# Shaping a nanobody against a SUMO-like protein

The target is small ubiquitin-related modifier 2-A-like, from Myzus persicae.

Target sequence: MADSEVDTSTSCVQPVVSLKIILKVRTPDGMFMYFKIARATPLGKLMQKYCERYILELTNVIFRFNGRRVATTDTAASLNMEDGDIIQVYHTSRLQHI

Starting nanobody, numbered sequentially rather than by an antibody scheme: QVKLQQSGGGLVQPGGSLRLSCAASESVSDNTINGWYRQAPGNQRELVATIRSGAPPEYADSVKGRFTISRDNAKNTVYLQMNNLEPGDTAVYYCNLADLGDSIVAPSYWGQGTQVTVSS

The predicted pose of the binder on its target:
């Protein structure tokens, strides 16, 4: 194994594609909450903040992106979300746990 | 603590125009999302238009081509130019400012509302 090339590690990602993006959360009443969140941060943080704002338990709320239910361990990166993407929220009193 | 003061609005005939204004009490221009919502009686409040740095303005389908959102950062004021108004545009219009600051959740501020009535 020869290490003859200069390691021009381009560790720097473009600053315009920042570590943080804006996600829009559309509530069931058609309003938006805006979240500034790093692409690698678990979306559980976003979901928790949403529930705190509306005084809801996470087990009674469903978050969807492109028809897929968002898990607390998902990230904007893992779901390939982009700046300005929309998460739909549904409130349910029947949801115990999924 | 941002306060939003709305002005404009009123009664206008179909086909007419109005310009709504929304002035913010302090400068947060580079890191904010400004929006206009409207609410007709018996309906939920709906998004009309939004504007933020680094992205094109966004509009509800029902107002595209007729309404224009803009802002003057020097005056801390956002505008909604409403052209070719229709009776279905009758509503109370609210401006909104989301402060993207350092918080993961952008705190949101609302204006007091401005009545727009489109009637023959």

All structures and outcomes here are computed predictions, untested in the lab.

## The CDR3 and CDR2 contacts

What does V to L at position 105 of the binder do? In the starting design, this CDR3 valine rests against target F35 and K49.

Result: The variant is predicted to bind worse, so the starting design stays. The binder docks differently, and L105 has no stable contact with the target. The longer side chain may fit poorly in the loop as it stands.

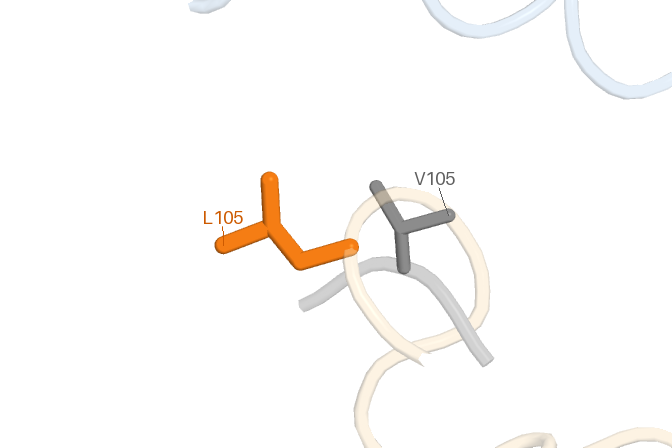
V to L at position 105, with the old binder overlaid on the new pose, the old side chain gray and the new one orange; target residues, blue in close-ups, are too distant to appear here. Only one of the repeated predictions is pictured each time, with dashes for its possible hydrogen bonds; the text counts only contacts that most of the models share.

How about A to R at position 55, in CDR2? The alanine makes no lasting contact with the target.

Result: This design is predicted to bind better and becomes the best design so far. R55 forms a salt bridge with target D83 and a hydrogen bond to its backbone, while binder G101 gains a backbone hydrogen bond to target K36. The long, positive side chain probably helps by reaching an acidic group that alanine cannot.

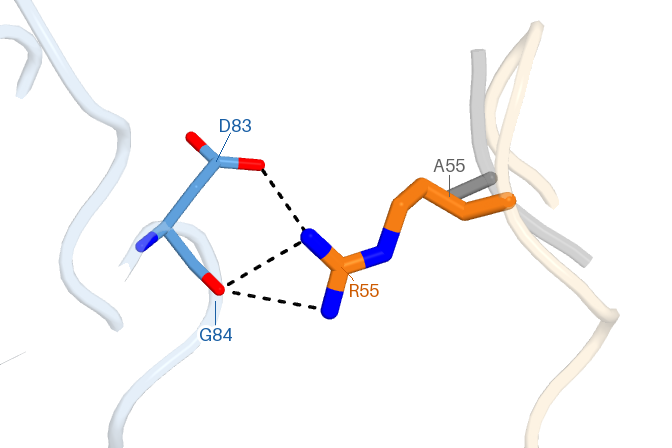
A to R at position 55, with target D83 and G84.

What happens with R to G at position 52 and V to L at position 105 together? Binder R52 touches target I22 and forms a salt bridge with D83; the valine meets target F35 and K49.

Result: The pair is predicted to bind far worse and is dropped. The binder sits differently, with G52 out of contact and L105 only grazing target K45 and K49. Removing the side chain at 52 plausibly adds to a poor fit at 105.

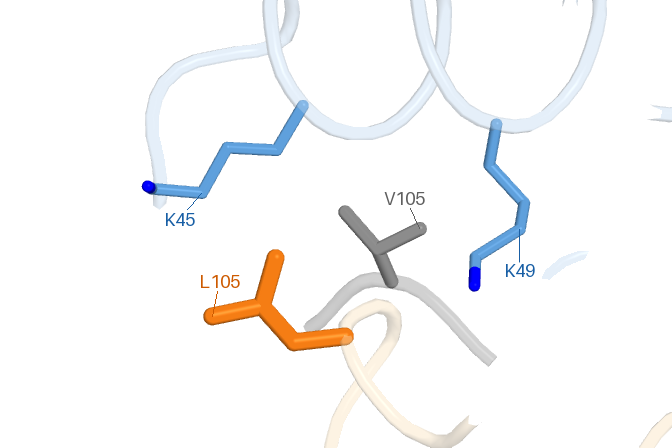
V to L at position 105, with target K45 and K49 and the old binder overlaid on the new pose.

## Around target Y34 and K36

What comes of I to V at position 33 plus A to V at position 98? The old residues, in CDR1 and CDR3 respectively, both lie against target Y34.

Result: Predicted binding is about the same, and neither substitution is kept. Both valines still touch target Y34, now joined by binder L100, while binder R55 loses its hydrogen bond to the target D83 backbone. The ring seems to tolerate a modest reshuffling of its nonpolar neighbors.

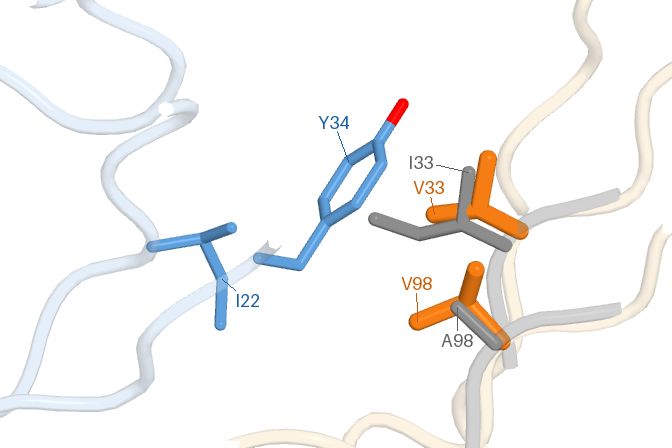
I to V at position 33 and A to V at position 98, with target I22 and Y34.

How does CDR3 take G to D at position 101 with I to Y at position 104? Both old residues hydrogen-bond through their backbones to target K36, and the isoleucine also leans on target K45.

Result: This variant is predicted to bind far worse and is set aside. It cannot be placed reliably on the target, so contacts offer no explanation, and neither substitution can be singled out.

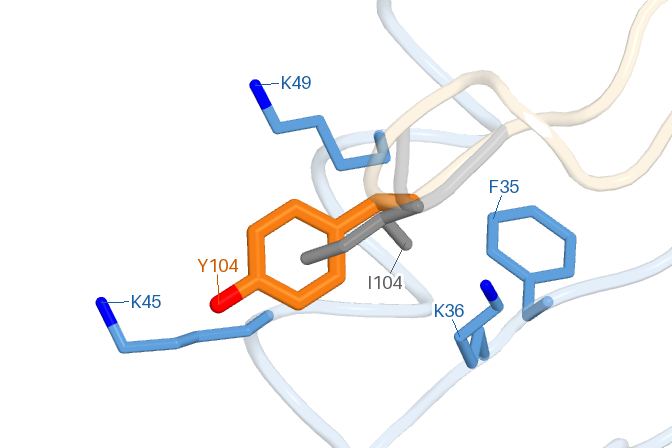
I to Y at position 104, with target F35, K36, K45 and K49.

## CDR2 beside target D83

What if R to G at position 52 accompanies R to K at position 55? Both arginines form salt bridges with target D83. R52 also touches target I22, and R55 hydrogen-bonds to the D83 backbone.

Result: Far worse binding is predicted, and both arginines stay. K55 lies against target D83 and preserves the salt bridge, but G52 holds nothing. That makes the missing side chain at 52 the likelier cause.

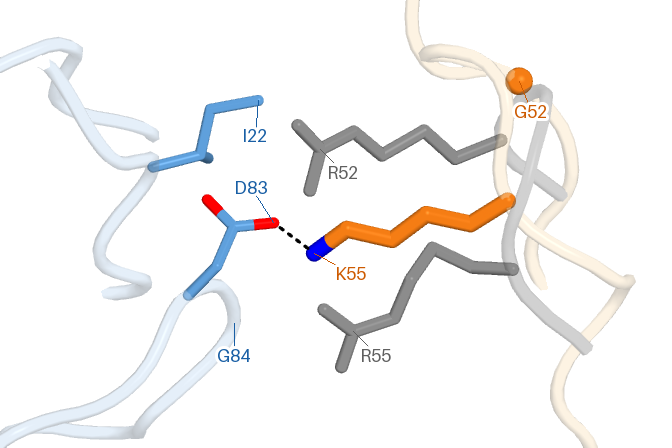
R to G at position 52 and R to K at position 55, with target I22, D83 and G84.

## Where the target's strand meets its helix

What follows from I to F at position 104 and P to Q at position 107? Binder I104 touches target K45 and pairs backbone to backbone with K36, whereas the proline has no regular partner.

Result: The design is predicted to bind better, and both substitutions join R55 in the best design so far. F104 keeps the backbone bond and nestles against target F35 and I37 on the strand and K45 and L46 on the helix. Q107 stays out of contact. Elsewhere, binder L100 meets target Y34, while the hydrogen bonds from binder R55 to target D83 and binder G101 to target K36 disappear. The ring probably fills the space between strand and helix more fully, though replacing proline could also help the loop.

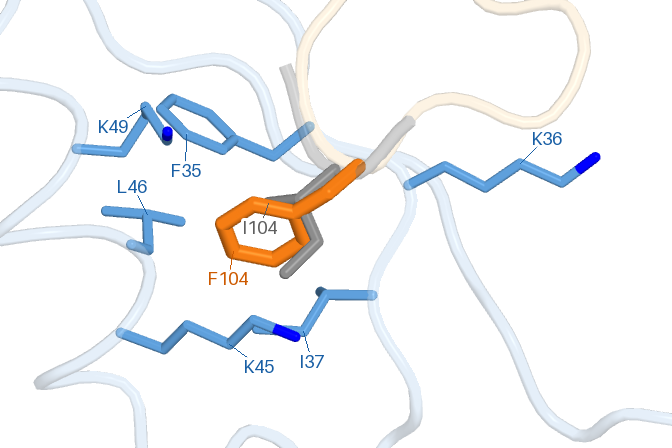
I to F at position 104, with target F35, K36, I37, K45, L46 and K49.

Next door, what does V to R at position 105 do? The valine sits against target F35 and K49.

Result: With arginine, the binder is predicted to bind far worse, so valine remains. R105 touches target M33 and F35, and binder F104 reaches target K49, but the new positive charge lands near target R53. Repulsion likely outweighs the added packing.

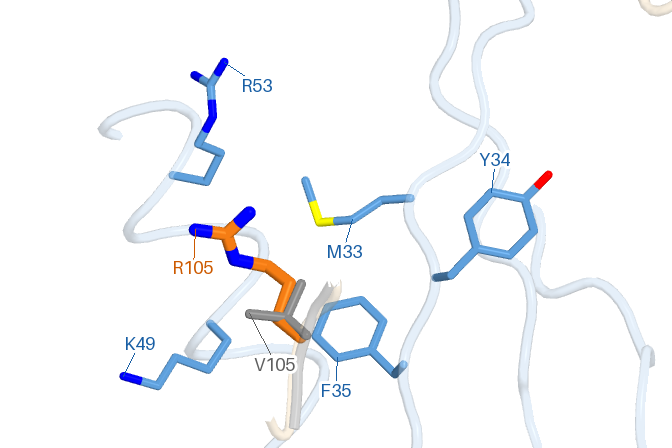
V to R at position 105, with target M33, Y34, F35, K49 and R53.

And F to W at position 104? The phenylalanine contacts target F35, I37, K45 and L46, with a backbone bond to K36.

Result: Predicted binding hardly changes, and F104 stays. W104 keeps the backbone bond and trades target I37 for K49, while binder L100 shifts from target I22 and Y34 to K36. The larger ring appears to rearrange contacts without a net benefit.

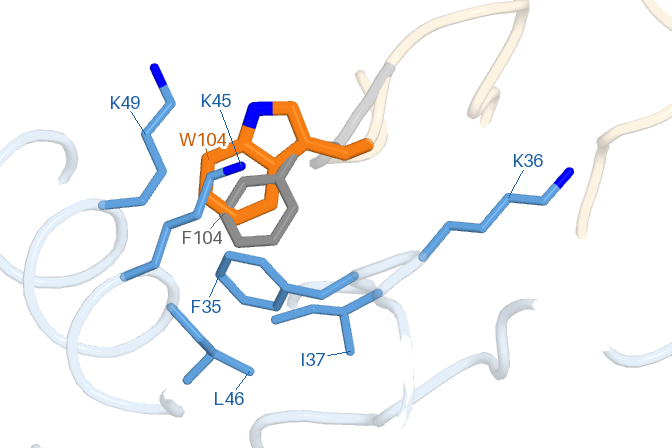
F to W at position 104, with target F35, K36, I37, K45, L46 and K49.

How do I to M at position 33 and F to L at position 104 fare together? Binder I33 touches target Y34, and binder F104 spans target F35, I37, K45 and L46.

Result: The combination is predicted to bind far worse and is discarded. Binder M33 adds target K24, and binder L104 exchanges target L46 for K49. The framework contacts shift too: binder Y37 and R45 gain hydrogen bonds to target Y34 and R26, while binder Q44 and L47 leave target D29 and F32. Binder R52 also loses target I22. Either the missing ring or the longer methionine could be unsettling the wider interface.

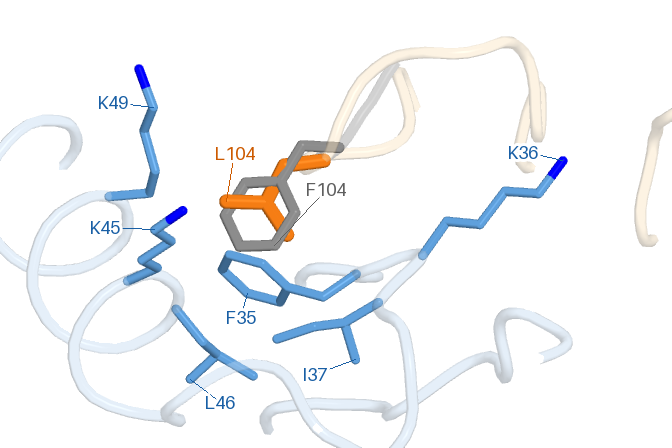
F to L at position 104, with target F35, K36, I37, K45, L46 and K49.

## Charge pairs and nonpolar contacts across the loops

What is the effect of E to Y at position 58? This CDR2 glutamate forms a salt bridge with target K24.

Result: The tyrosine variant is predicted to bind far worse, and E58 is retained. Y58 only brushes target K24, although binder F104 picks up target K49. The lost charge pair is the likely reason, as a neutral ring cannot replace it.

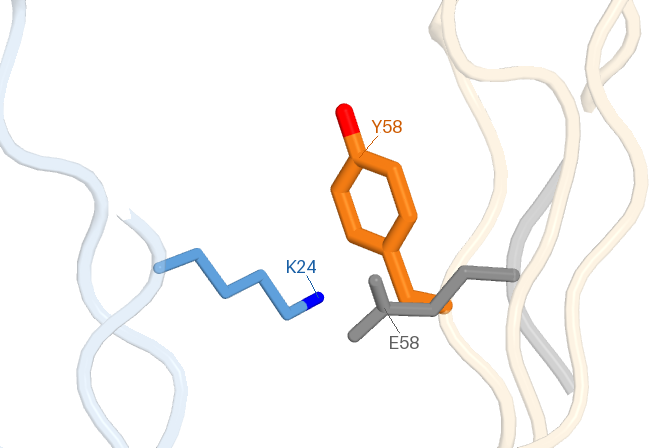
E to Y at position 58, with target K24.

What does R to K at position 55 do on its own? The arginine lies against target D83 and forms a salt bridge with it.

Result: The two versions are predicted to bind about equally, and R55 stays. K55 retains the salt bridge, suggesting that positive charge matters more here than exact shape. It also points to G52 as the problem in the earlier trial that paired it with K55.

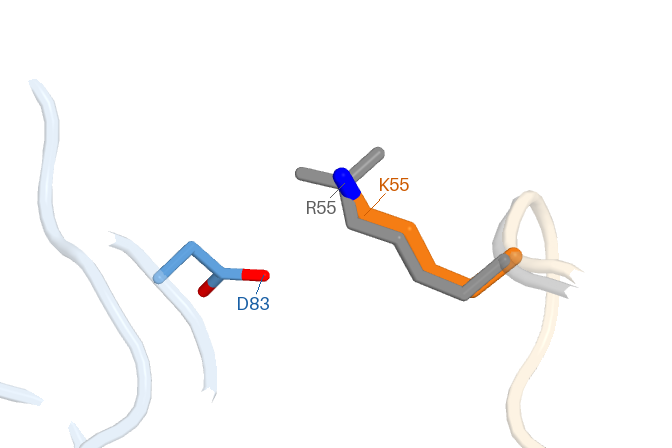
R to K at position 55, with target D83.

What about I to T at position 33 with F to W at position 104? The isoleucine rests on target Y34, the phenylalanine on target F35, I37, K45 and L46.

Result: This pair is predicted to bind worse and is not kept. T33 still meets target Y34, and W104 again swaps target I37 for K49. Binder L100 moves from target Y34 to K36, and binder Q44 and L47 lose target D29 and F32. Since W104 alone makes little difference, the small, polar threonine is probably a poorer partner for the tyrosine ring.

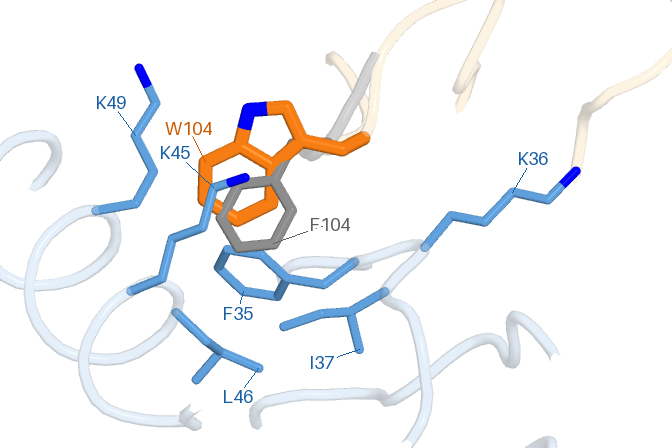
F to W at position 104, shown among target F35, K36, I37, K45, L46 and K49.

How does the interface respond to R to E at position 55? The arginine is paired with target D83.

Result: The prediction is for far worse binding, so R55 remains. E55 puts a negative charge beside target D83, likely turning attraction into repulsion. New contacts from binder G101 to target K36 and binder F104 to target K49 do not appear to compensate.

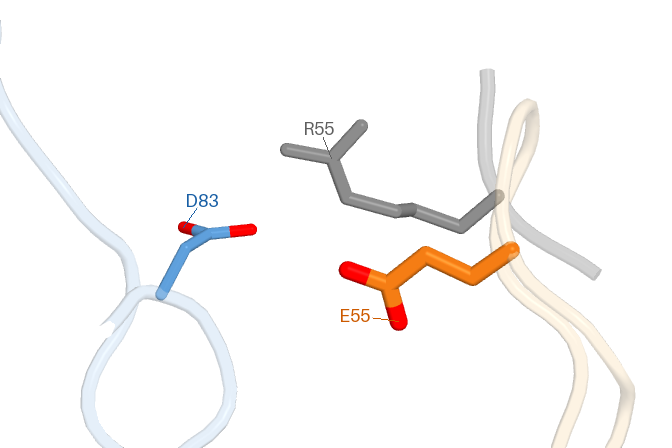
R to E at position 55, with target D83.

## Along the target's strands

What happens when V to L at position 105 comes with S to Q at position 108? The valine touches target F35 and K49; the serine has no settled contact.

Result: This variant is predicted to bind better, and both substitutions enter the best design so far. L105 holds target F35 and K49 and adds M33. Q108 hydrogen-bonds to the backbone of target F32 and lies against Y34, which binder L100 releases. Binder G101 bonds to target K36 again, and binder F104 gains target K49.

Leucine at 105 is unfavorable in the starting design, so its fit evidently depends on context. Q108 may anchor the loop, or F104 and Q107 may have changed how it sits; this trial cannot divide the credit.

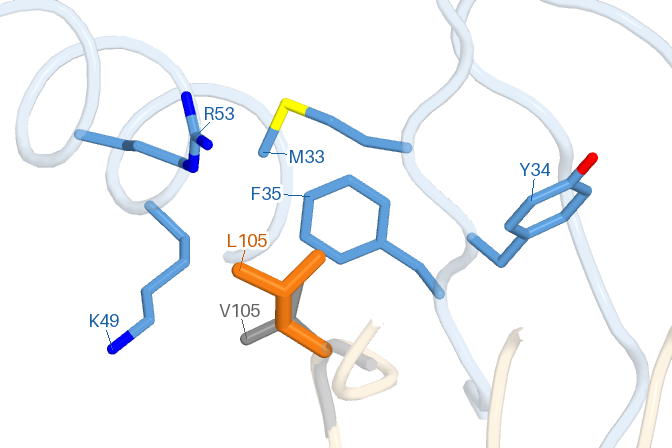
V to L at position 105, with target M33, Y34, F35, K49 and R53.

Where do I to R at position 33 and S to P at position 103 lead? Binder I33 sits on target Y34, while binder S103 only skims target K36.

Result: The design is predicted to bind far worse, and both substitutions are dropped. No dependable arrangement of the complex emerges, leaving no contacts to interpret. A charge in a nonpolar spot, or a proline constraining CDR3, could be responsible.

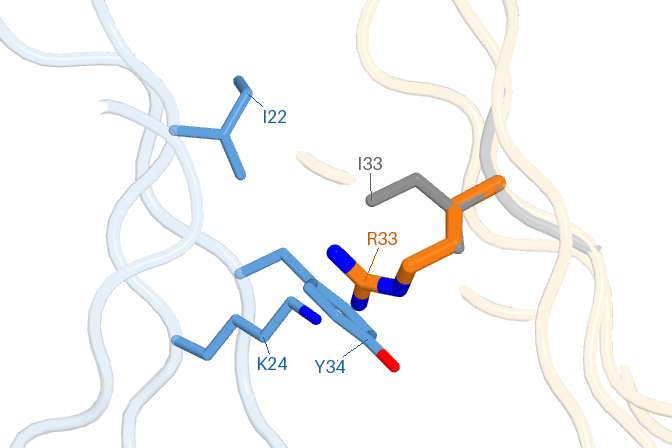
I to R at position 33, with target I22, K24 and Y34 and the variant overlaid on the earlier design's pose.

What does R to M at position 52 change? The arginine touches target I22 and forms a salt bridge with D83.

Result: Binding is predicted to be roughly unchanged, and R52 is kept. M52 gives up the salt bridge but stays against target I22, and binder L100 regains target Y34. Alongside the glycine trials, this suggests that reaching I22 matters more than charge here, at least while binder R55 pairs with target D83.

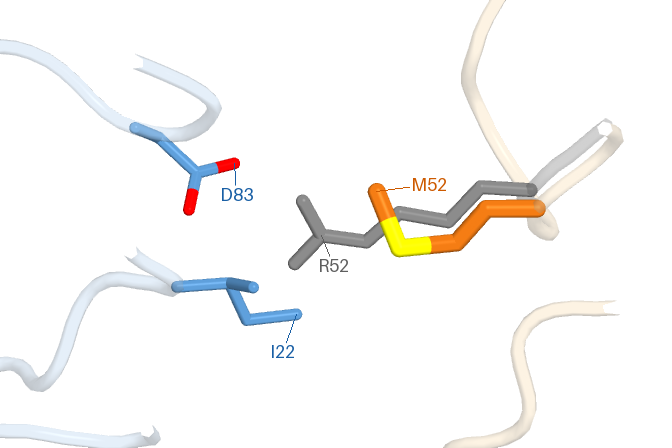
R to M at position 52, with target I22 and D83.

How about A to L at position 98 with F to Y at position 104? The alanine touches target Y34, and the phenylalanine is surrounded by target F35, I37, K45, L46 and K49.

Result: Together they give a design predicted to bind far worse, and neither is adopted. Its placement is too uncertain to show why. Leucine may crowd target Y34, or the added hydroxyl may suit the site at 104 poorly. Both Y104 variants fare badly, but each carries another substitution.

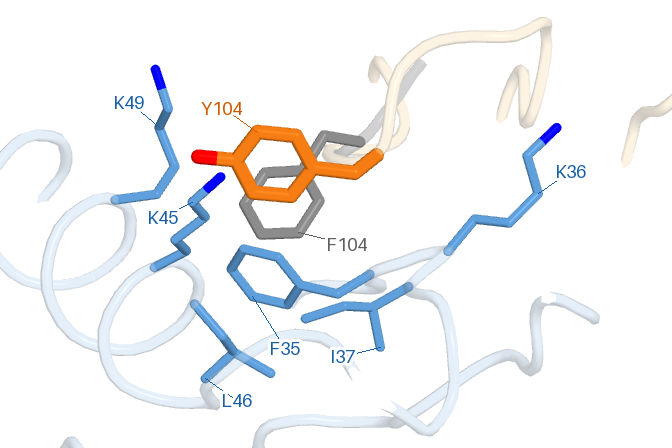
F to Y at position 104, with target F35, K36, I37, K45, L46 and K49.

What comes of R to H at position 55 and Q to V at position 108? Binder R55 forms a salt bridge with target D83; binder Q108 bonds to the target F32 backbone and touches Y34.

Result: This variant is predicted to bind far worse and is set aside. H55, shorter and mostly uncharged, scarcely reaches target D83, and V108, with no side-chain amide, loses its hold on the target. Both losses plausibly contribute.

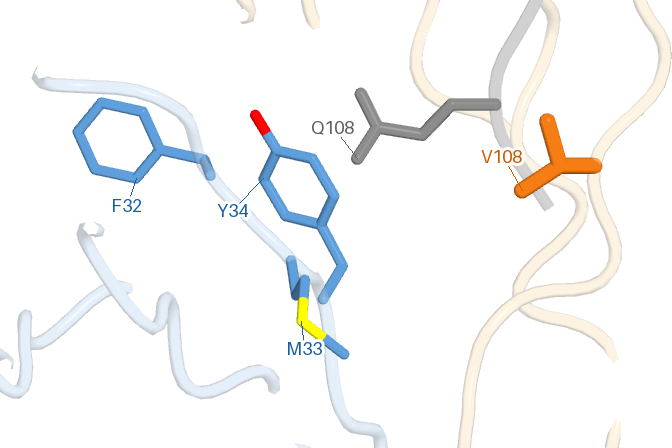
Q to V at position 108, with target F32, M33 and Y34.

## The whole interface

The overall best design carries A to R at position 55, I to F at position 104, V to L at position 105, P to Q at position 107 and S to Q at position 108. It is predicted to bind far better than the start, with a confidently modelled interface.

Final sequence: QVKLQQSGGGLVQPGGSLRLSCAASESVSDNTINGWYRQAPGNQRELVATIRSGRPPEYADSVKGRFTISRDNAKNTVYLQMNNLEPGDTAVYYCNLADLGDSFLAQQYWGQGTQVTVSS

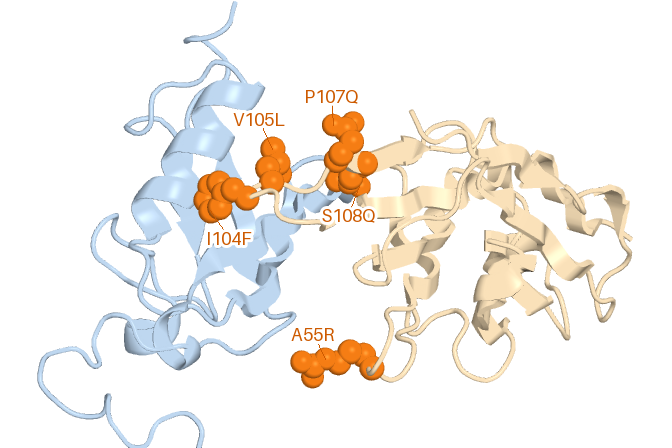
The final complex, with the target pale blue, the binder pale orange and side chains that differ from the start as orange spheres.

The predictions favor a CDR3 that pairs with the target's strand, through backbone bonds from binder positions 104 and 106 to target K36 and Y34. Position 104 suits phenylalanine or tryptophan, lodged between strand and helix. Position 105 suits a nonpolar side chain, with leucine favored only in the company of F104, Q107 and Q108, the last of which reaches the target F32 backbone.

In CDR2, they favor arginine or lysine at 55 for target D83, glutamate at 58 for target K24, and a long side chain at 52 for target I22. Modest nonpolar residues at binder positions 33 and 98 cover target Y34, while framework residues Y37, Q44, R45, L47 and W110 meet the target's stretch from P28 to F32.

The predictions argue against positive charge at 105, negative charge at 55 and losing the salt bridge at 58. Glycine at 52, polar or charged residues at 33, and leucine or tyrosine at 104 also look best avoided, though that evidence comes only from paired substitutions.